Designing a minibinder for apolipoprotein D

A protein surface that mixes oily side chains with exposed backbone poses a chemical problem. A binder has to cover the hydrophobic groups while leaving the polar ones either in water or paired with hydrogen-bond partners. This site on apolipoprotein D from Labrus presented such a mixture, with phenylalanines, leucines and a proline-rich loop alongside several positively charged residues.

Target sequence: MKAMQVISLTLLCVMAASAQMLRFGKCPKPPVQANFDSSRYVGKWYEIMKLPTQFQKGECGTATYSPKSPGVIGVLNRELLKDGSINFIVGSAKVKHPSEPAKLEVSFTDIPSPPGPYWVLSSDYETHSLVYGCSDFGLFRLEFAWILSREPTMSEETLQSMQSILSAAGVNPEKMVATNQDETYCAPMNQ

Starting binder sequence: SEEKLEEMEEGFEELLRDVEDEEHDLYQFLIRNGFADYTIEEIKEVLRQQYLQTVAEYIEEEAAQ

The predicted pose of the binder on its target:
């Protein structure tokens, strides 16, 4: 296969594995976690599944949230790259309207961009969190979704429950991909 | 419908023009969300592939009605 054909085939395979981020129509307004309490949400979360995009380069993804001030959460996202190094991004999440504490906006310190929406659709704080983000751009929307867990695994029952909520919001759960959280492979994250 | 598909194509062409403007909210949103290492032409190719998939889903849904 010629080098150009190999590059094109590889790019096509990457696109086929990527999430359908770009959708026609306006962002949905799904219900969010009632009475969301950010003080119970802090700590470490493991990424279990995500709607993939072109911007995650590693495995073993985690998000660690820390208190900063009322309505403001510190964000540390970490992942293990193929070369064994740990990539991380630092930012903050802020409640946009105090009456809607489950609807946050996230910005990252080293990326000059507007904040992105971070809506907690469902969380029991102790096992799972379902996160959705969506922004309108003309006739289209860009959307993201994550299923997070306090452990590097999640029961099939909980996973199916989270996927049902996503489906009700118009996100096809079959477009989501699993993150590698294998204990042996991800051991470097514990250093 | 054919009229809706034409509207989608025109809207998508505007989306592609918006991504060429580095001060536009769309470009900055994409850079924040994983496209910082991509050229504008690579971003447009990703968006085009996803647009084609979105159009295919629209046609399939309309045919199922």
């Amino acid at each position: 296969m010629k080098a150009m054909q190999v590059i094109s085939l590889t790019l096509l395979c990457v696109m086929a594995a990527s999430a359908q981020m770009l959708r026609f129509g306006k962002c949905p307004k799904p219900p969010v976690q009632a009475n969301f309490d950010s003080s119970r949400y802090v700590g470490k979360w493991y990424e279990i599944m995500k709607l993939p995009t072109q911007f995650q380069k590693g495995e073993c993804g985690t998000a660690t949230y820390s208190p900063k001030s009322p309505g403001v959460i510190g964000v540390l996202n970490r992942e293990l790259l193929k070369d064994g190094s740990i990539n991380f991004i630092v930012g903050s999440a802020k409640v946009k309207h105090p009456s809607e504490p489950a609807k946050l906006e996230v910005s990252f310190t080293d990326i000059p961009s507007p904040p992105g929406p971070y809506w907690v659709l469902s969380s029991d704080y102790e096992t799972h969190s379902l996160v959705y983000g969506c922004s309108d751009f003309g006739l289209f929307r860009l959307e993201f979704a994550w299923i997070l867990s306090r452990e590097p695994t999640m029961s099939e029952e909980t996973l199916q429950s989270m996927q049902s909520i996503l489906s009700a919001a118009g996100v096809n759960p079959e477009k989501m991909v699993a993150t590698n959280q294998d204990e042996t492979y991800c051991a470097p994250m514990n250093q | 419908s054919e009229e809706k598909l034409e509207e989608m194509e025109e809207g998508f062409e505007e989306l592609l023009r918006d991504v060429e403007d580095e001060e536009h909210d769309l470009y900055q949103f994409l850079i924040r969300n994983g496209f910082a290492d991509y050229t504008i032409e690579e971003i447009k190719e990703v968006l085009r592939q996803q647009y084609l998939q979105t159009v295919a889903e629209y046609i399939e849904e309309e045919a199922a009605q």

The binder was a helical protein of 65 residues. All structures and effects described here came from computation, and none was measured in an experiment. Each candidate was made by editing the baseline, meaning the best design up to that point.

(1) The first candidate changed Phe35 to Leu in a binder loop and Gln50 to Ser in helix 3. Phe35 had rested against the target's Met21, Gln54 and Phe55, while Gln50 had hydrogen-bonded to the target backbone at Ala19, Met21 and Leu22. Our model suggested that the pair hindered recognition, and it was dropped. Leu35 reached only target Phe55, and Ser50 bonded only to target Leu22. Both smaller side chains probably spanned the surface less well.

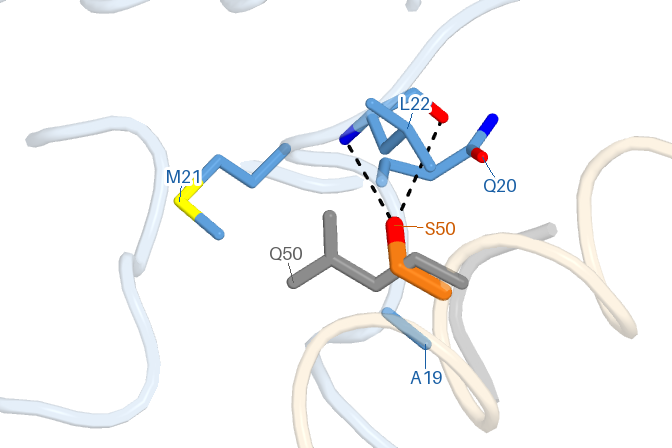
Gln50 to Ser beside target Ala19, Gln20, Met21 and Leu22, with the old side chain gray, the new one orange and target residues blue. Throughout, dashed lines are the polar contacts of just the one model drawn; some don't hold up in repeat predictions, and the text doesn't count them.

(2) Next came Asn33 to Asp in helix 2 and Thr54 to Asp in helix 3. Asn33 had touched target Phe55 and Phe144, and Thr54 had bonded to the backbone of target Leu22. On a quick pass, predicted binding seemed about the same, so the baseline stayed. The binder shifted, leaving Asp33 with only glancing contact, while Asp54 formed a salt bridge with target Arg23 and bonded to the backbone of target Phe24. Gains and losses may have cancelled.

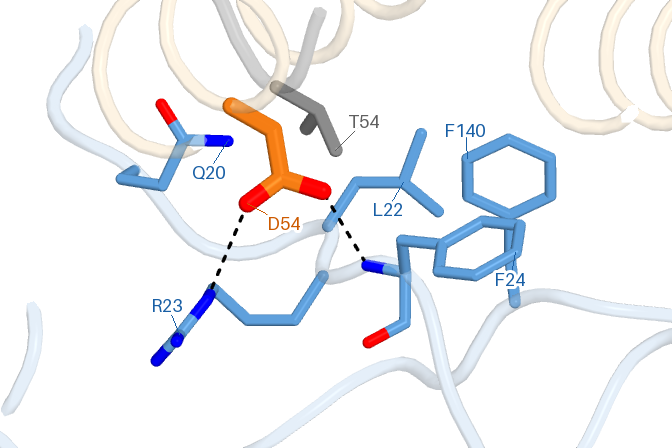
Thr54 to Asp near target Leu22, Arg23 and Phe24.

(3) Leu30 to Val in helix 2 was paired with Glu57 to Gln in helix 3. Leu30 had leaned on target Leu142, and Glu57 had formed salt bridges with target Arg23 and Lys175. This variant's predicted engagement faded sharply, and it was discarded. No reliable bound arrangement emerged. Losing the negative charge or adding a beta-branched residue, which suits a helix poorly, could have been responsible.

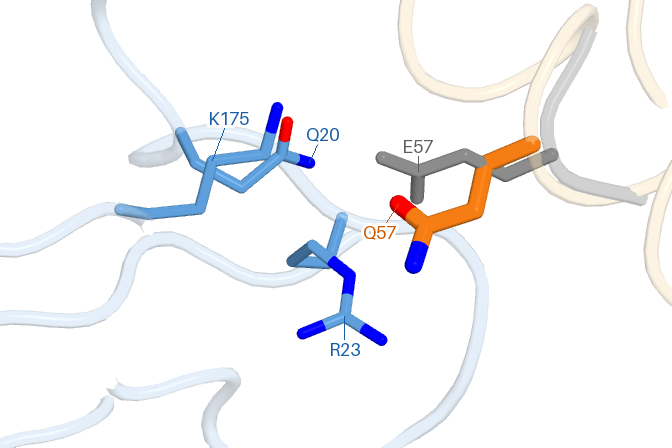
Glu57 to Gln with target Gln20, Arg23 and Lys175.

(4) Leu26 to Asn and Phe29 to Trp both fell in helix 2. Leu26 had touched target Phe137, and Phe29 had nestled among the target's Ser135, Phe137, Leu142 and Phe144. Predicted binding after these edits was far weaker, and neither was kept. The binder could not be placed with confidence. A polar amide may have suited this oily patch poorly, or the larger ring may have crowded it.

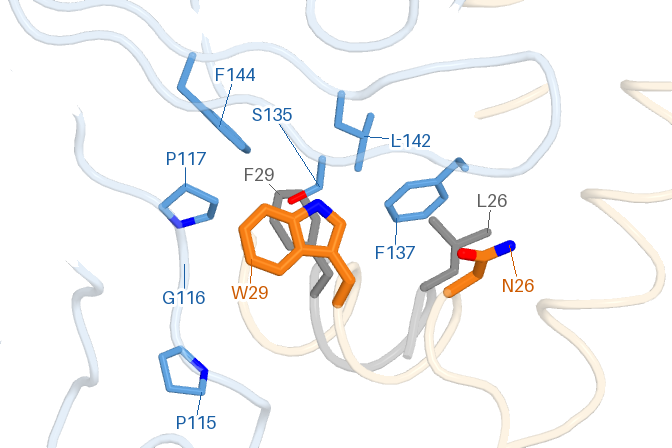
Phe29 to Trp and Leu26 to Asn beside target Ser135, Phe137, Leu142 and Phe144.

(5) Leu26 to Met and Glu57 to Ser altered the residues facing target Phe137 and the target's Arg23 and Lys175, respectively. With these edits applied, contact was expected to weaken, so the baseline held. Again the bound geometry was uncertain. Methionine preserved hydrophobic character, making the missing charge a plausible cause, though the edits were not tested separately.

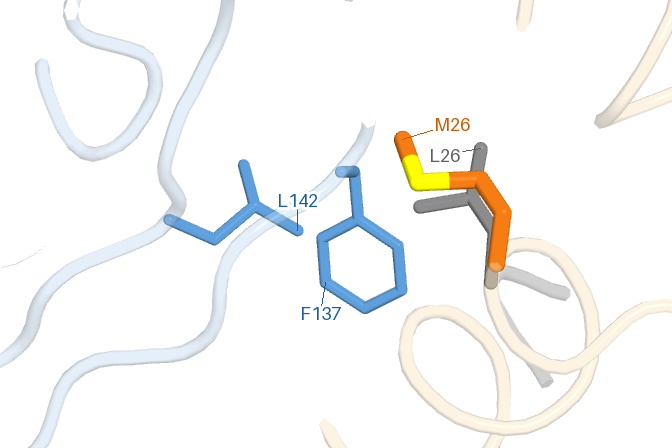
Leu26 to Met near target Phe137 and Leu142.

(6) Gly34 to Val and Asp37 to Glu changed the loop after helix 2. Gly34 had grazed target Gln54 and Phe55, and Asp37 had formed a salt bridge with target Lys57. Our model suggested that the edits greatly hindered recognition, and they were set aside. There was no trustworthy complex to inspect. Glycine allows backbone angles that valine resists, so the loop may have been strained.

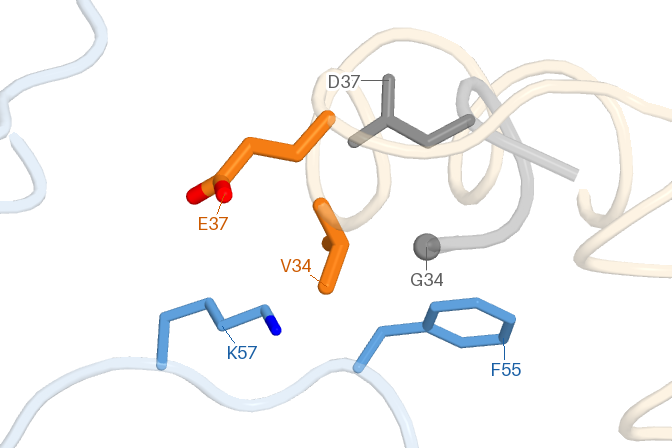
Gly34 to Val and Asp37 to Glu with target Phe55 and Lys57.

(7) This candidate combined Leu30 to Ile with Leu47 to Lys in helix 3. Leu30 had contacted target Leu142, whereas Leu47 had only brushed target Met21 and Leu22. Modelled engagement fell steeply, leaving the baseline in place. No dependable placement was found. Lysine may have brought charge into a hydrophobic region, or isoleucine's branching may have disturbed helix 2.

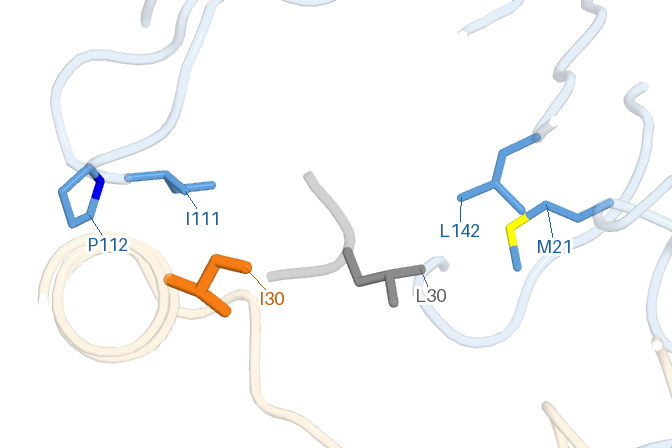
Leu30 to Ile, laid onto the baseline's pose, near target Met21, Ile111, Pro112 and Leu142.

(8) Gln28 to Arg in helix 2 came with Thr54 to Ala. Gln28 had lain against target Pro114, and Thr54 had contacted target Leu22, Arg23 and Phe24. Computed binding afterward was about the same, and the edits were not adopted. Arg28 touched target Ser113, binder Asp25 reached target Pro114, and Ala54 made almost no contact. Threonine's hydrogen bond therefore looked dispensable, unless the other changes compensated.

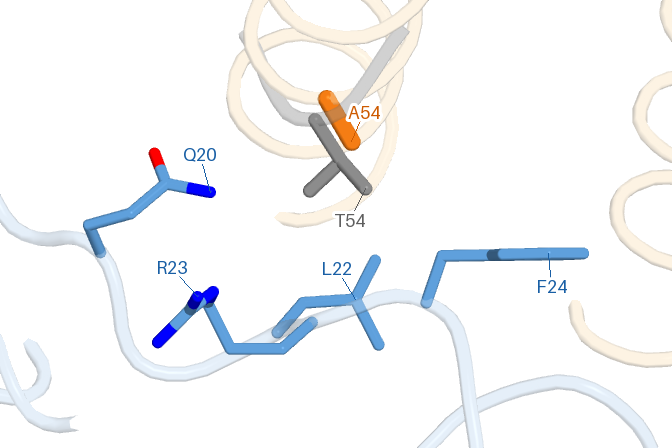
Thr54 to Ala beside target Gln20, Leu22, Arg23 and Phe24.

(9) Leu15 to Phe in helix 1 was joined by Glu45 to Asp in helix 3. Leu15 had touched target Leu22, while Glu45 had no lasting partner on the target. With both applied, binding was expected to persist roughly unchanged, and the baseline stayed. Phe15 added contacts with target Phe137 and Phe140, and Asp45 remained uninvolved. The contacts did not explain why broader packing brought no gain.

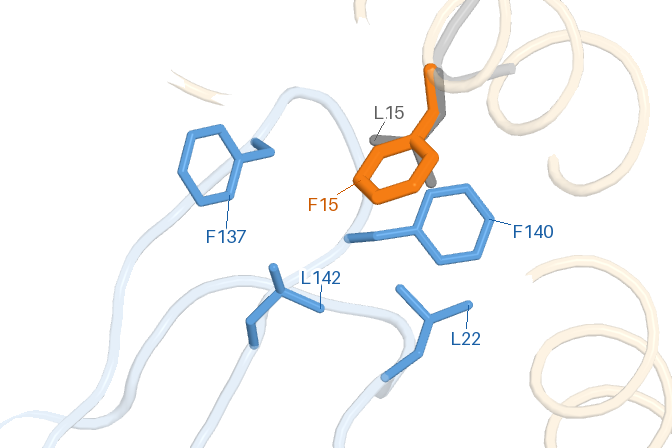
Leu15 to Phe among target Leu22, Phe137, Phe140 and Leu142.

(10) Asn33 to Arg and Glu57 to Gly replaced a neighbor of target Phe55 and Phe144 and the acidic partner of target Arg23 and Lys175. At a glance, the pair seemed to hurt predicted binding, and it was dropped. Arg33 touched target Phe144 and made a backbone hydrogen bond with target Thr53, but Gly57 held no stable contact. Lost salt bridges or a more flexible helix could explain the decline.

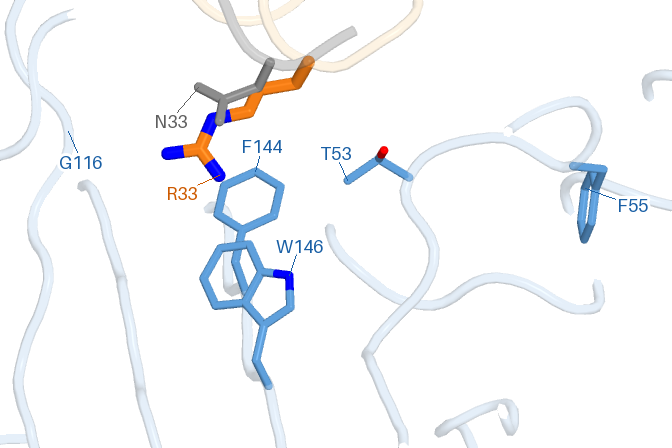
Asn33 to Arg near target Thr53, Phe55, Phe144 and Trp146.

(11) Leu26 to Tyr and Thr54 to Asn changed the residues meeting target Phe137 and the backbone of target Leu22. The variant's predicted engagement remained about steady, so it was not retained. Tyr26 kept its packing partner and bonded to the target backbone at Gly138, while Asn54 did so at Leu22 and Phe24. Losses elsewhere, including contacts with target Pro114 and Leu142, may have offset the added bonds.

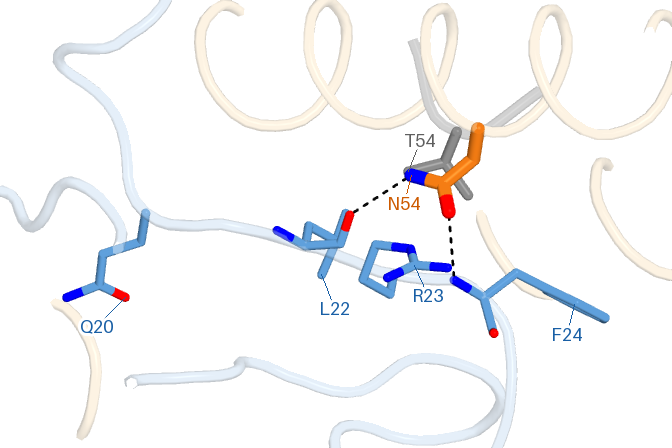
Thr54 to Asn with target Gln20, Leu22, Arg23 and Phe24.

(12) Leu26 to Val shortened the side chain against target Phe137, and Glu45 to Asp shortened one with no regular target contact. Predicted binding was essentially the same, and the baseline held. Val26 still reached target Phe137, now joined by binder Asp25. Position 26 appeared to tolerate hydrophobic side chains of different sizes.

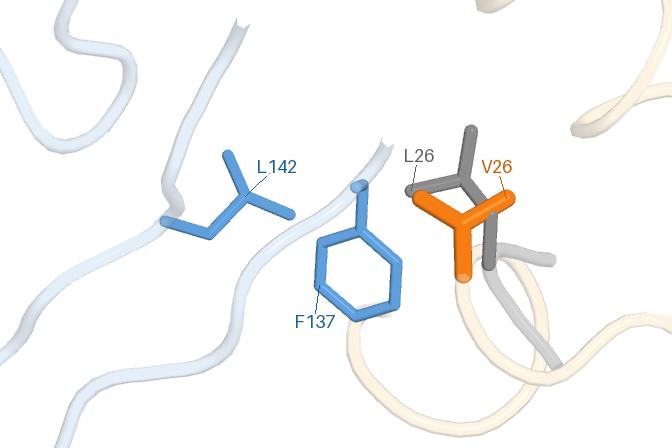
Leu26 to Val beside target Phe137 and Leu142.

(13) Gln28 to Leu and Asn33 to Arg both altered helix 2. Gln28 had touched target Pro114, and Asn33 had touched target Phe55 and Phe144. With these edits applied, contact was expected to strengthen, and this candidate became the baseline. Leu28 covered target Ser113 and Pro114, while Arg33 lay against target Thr53 and Phe144. Binder Asp25 and Phe29 also reached that proline. Leucine plausibly suited its nonpolar ring, and arginine offered a long stem for packing. Since Arg33 had also appeared in candidate 10, the accompanying edit seemed to matter.

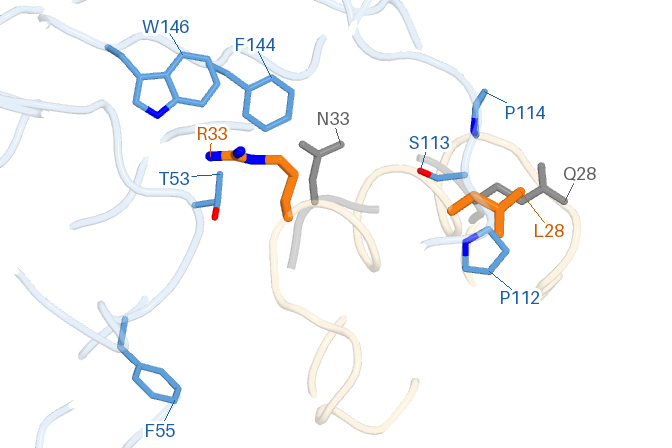
Asn33 to Arg and Gln28 to Leu with target Thr53, Ser113, Pro114 and Phe144.

(14) Arg32 to Gln in helix 2 was combined with Thr54 to Val. Arg32 had bonded to the backbone of target Val106 and touched target Phe108 and Ile111. In this baseline, Thr54 had touched target Arg23 and bonded to the backbone of target Phe24. Our model suggested that the pair enhanced recognition, and both edits were carried forward. Gln32 bonded to the target backbone at Val106 and Gly116, and Val54 settled against target Leu22. An amide able to donate and accept hydrogen bonds may have helped, as may the new hydrophobic contact.

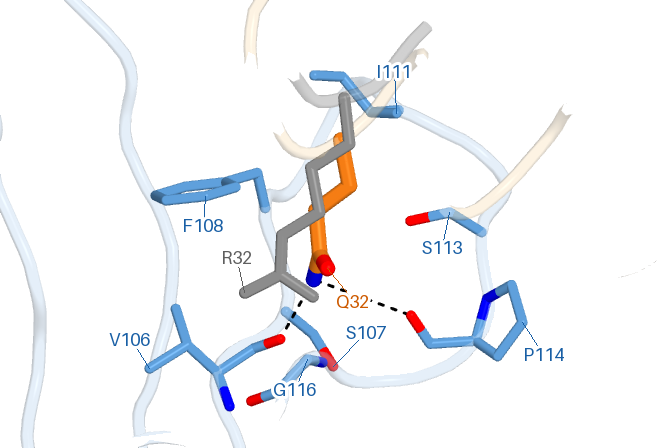
Arg32 to Gln near target Val106, Phe108, Ile111 and Gly116.

(15) Asp25 to Tyr in helix 2 and Tyr38 to Trp in the loop enlarged residues that had touched target Pro114 and Gln54, respectively. A quick look suggested a cost to predicted binding, and neither edit was kept. Trp38 added target Phe55, but Tyr25 found no consistent partner, and binder Phe35 lost target Thr53. The extra bulk may have unsettled nearby packing.

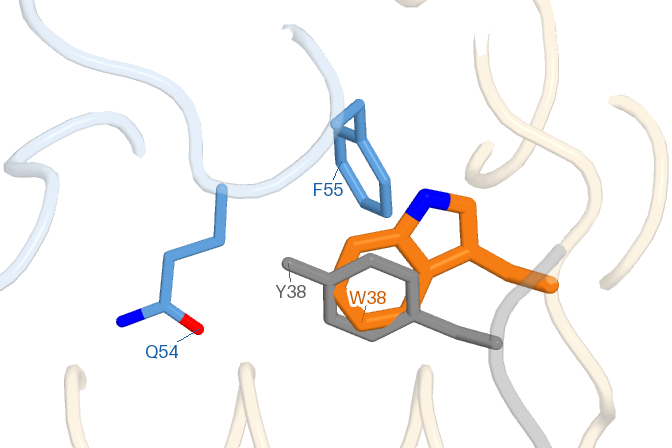
Tyr38 to Trp beside target Gln54 and Phe55.

(16) Leu26 to Val returned alongside Leu28 to Tyr. Leu26 had met target Phe137, and Leu28 had covered target Ser113 and Pro114. This variant's engagement was predicted to fade, so the baseline stayed. Those contacts survived, and Tyr28 even added target Pro112, leaving the decline unexplained by contacts. Valine's earlier tolerance cast some suspicion on tyrosine, although the baseline had since changed.

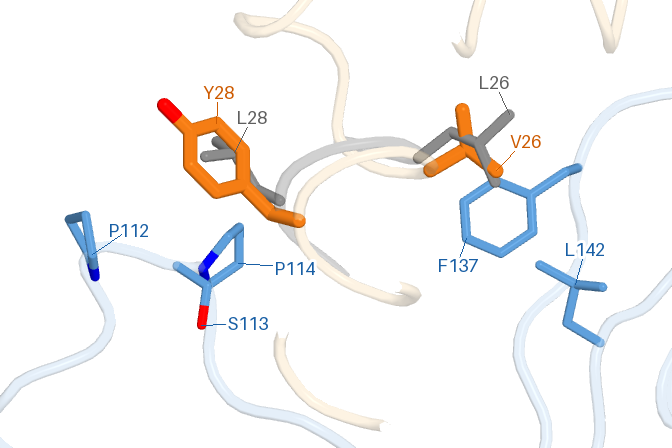
Leu28 to Tyr and Leu26 to Val with target Pro112, Ser113, Pro114 and Phe137.

(17) Leu15 to Met was paired with Asp25 to Pro. Leu15 by now only skimmed target Leu22 and Phe137, while Asp25 rested on target Pro114. Predicted binding after these edits was stronger, and both entered the baseline. Met15 fitted against target Leu22 and Phe140, Pro25 just grazed target Phe137, and binder Ile31 and Gln32 gained contact with target Ser113. Flexible methionine may have filled the space better, or proline may have steadied the beginning of helix 2.

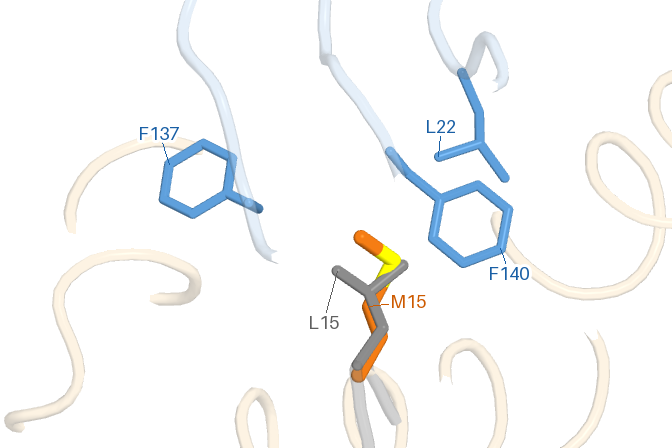
Leu15 to Met near target Leu22, Phe137 and Phe140.

(18) Met15 to Gln and Leu30 to Lys made two hydrophobic positions polar. Met15 had touched target Leu22 and Phe140, and Leu30 had touched target Met21 and Leu142. With both applied, contact was expected to weaken greatly, and the candidate was discarded. The binder shifted, Gln15 moved to target Phe137 and Gly138, and Lys30 had no sustained target contact. These oily surfaces probably offered little compensation for taking polar groups out of water.

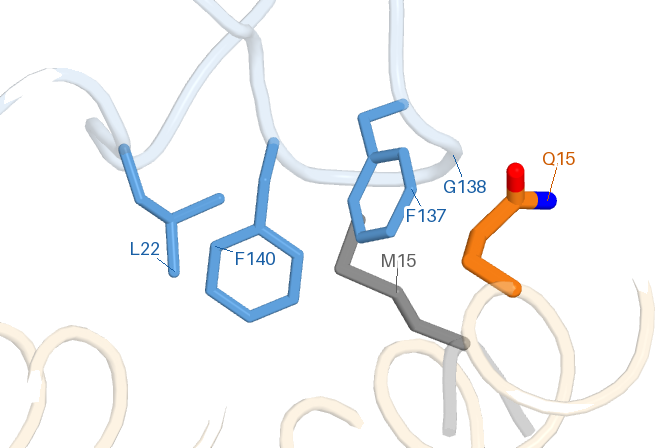
Met15 to Gln with target Leu22, Phe137, Gly138 and Phe140.

The best design overall was candidate 17, which had a confidently modelled interface and was predicted to bind far better than the start. It carried Leu15 to Met, Asp25 to Pro, Gln28 to Leu, Arg32 to Gln, Asn33 to Arg and Thr54 to Val.

Final binder sequence: SEEKLEEMEEGFEEMLRDVEDEEHPLYLFLIQRGFADYTIEEIKEVLRQQYLQVVAEYIEEEAAQ

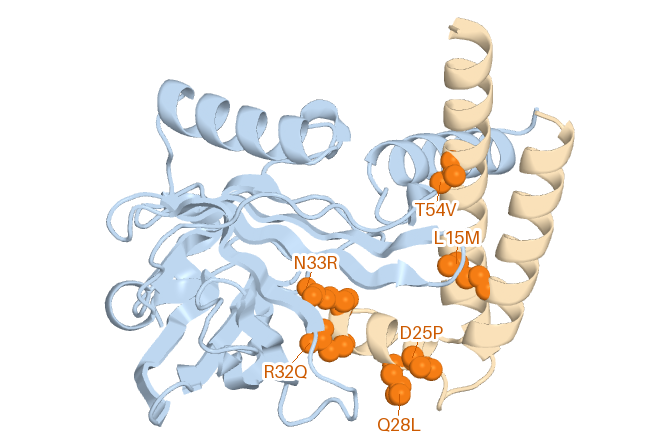
The whole final complex, with the target pale blue, the binder pale orange and side chains that differ from the start as orange spheres.

Because edits came in pairs, preferences at single positions remained inferences. The predictions favored a hydrophobic center, with binder Phe12, Met15, Leu26, Phe29 and Leu30 covering the target's Leu22, Phe137, Phe140, Leu142 and Phe144. Around it, they favored modest nonpolar side chains, with binder Leu28 on the target's proline-rich loop and Val54 against target Leu22, along with proline at binder position 25.

The favored polar residues had specific partners. In the final model, binder Gln32 and Gln50 bonded to target backbone, Arg33 bonded to the backbone of target Pro117 while lying against target Phe144 and Trp146, and Glu57 paired with target Lys175.

The predictions disfavored candidates that replaced binder Leu30, removed the charge at 57, shrank Phe35 and Gln50, or put strongly polar side chains at 15, 26 or 47. Candidates adding bulk at 29, 34 or 38, or tyrosine at 25 or 28, also fared worse. Overall, they favored closely fitted hydrophobic side chains on the oily patch, bordered by polar ones long enough to reach the target's backbone and charges.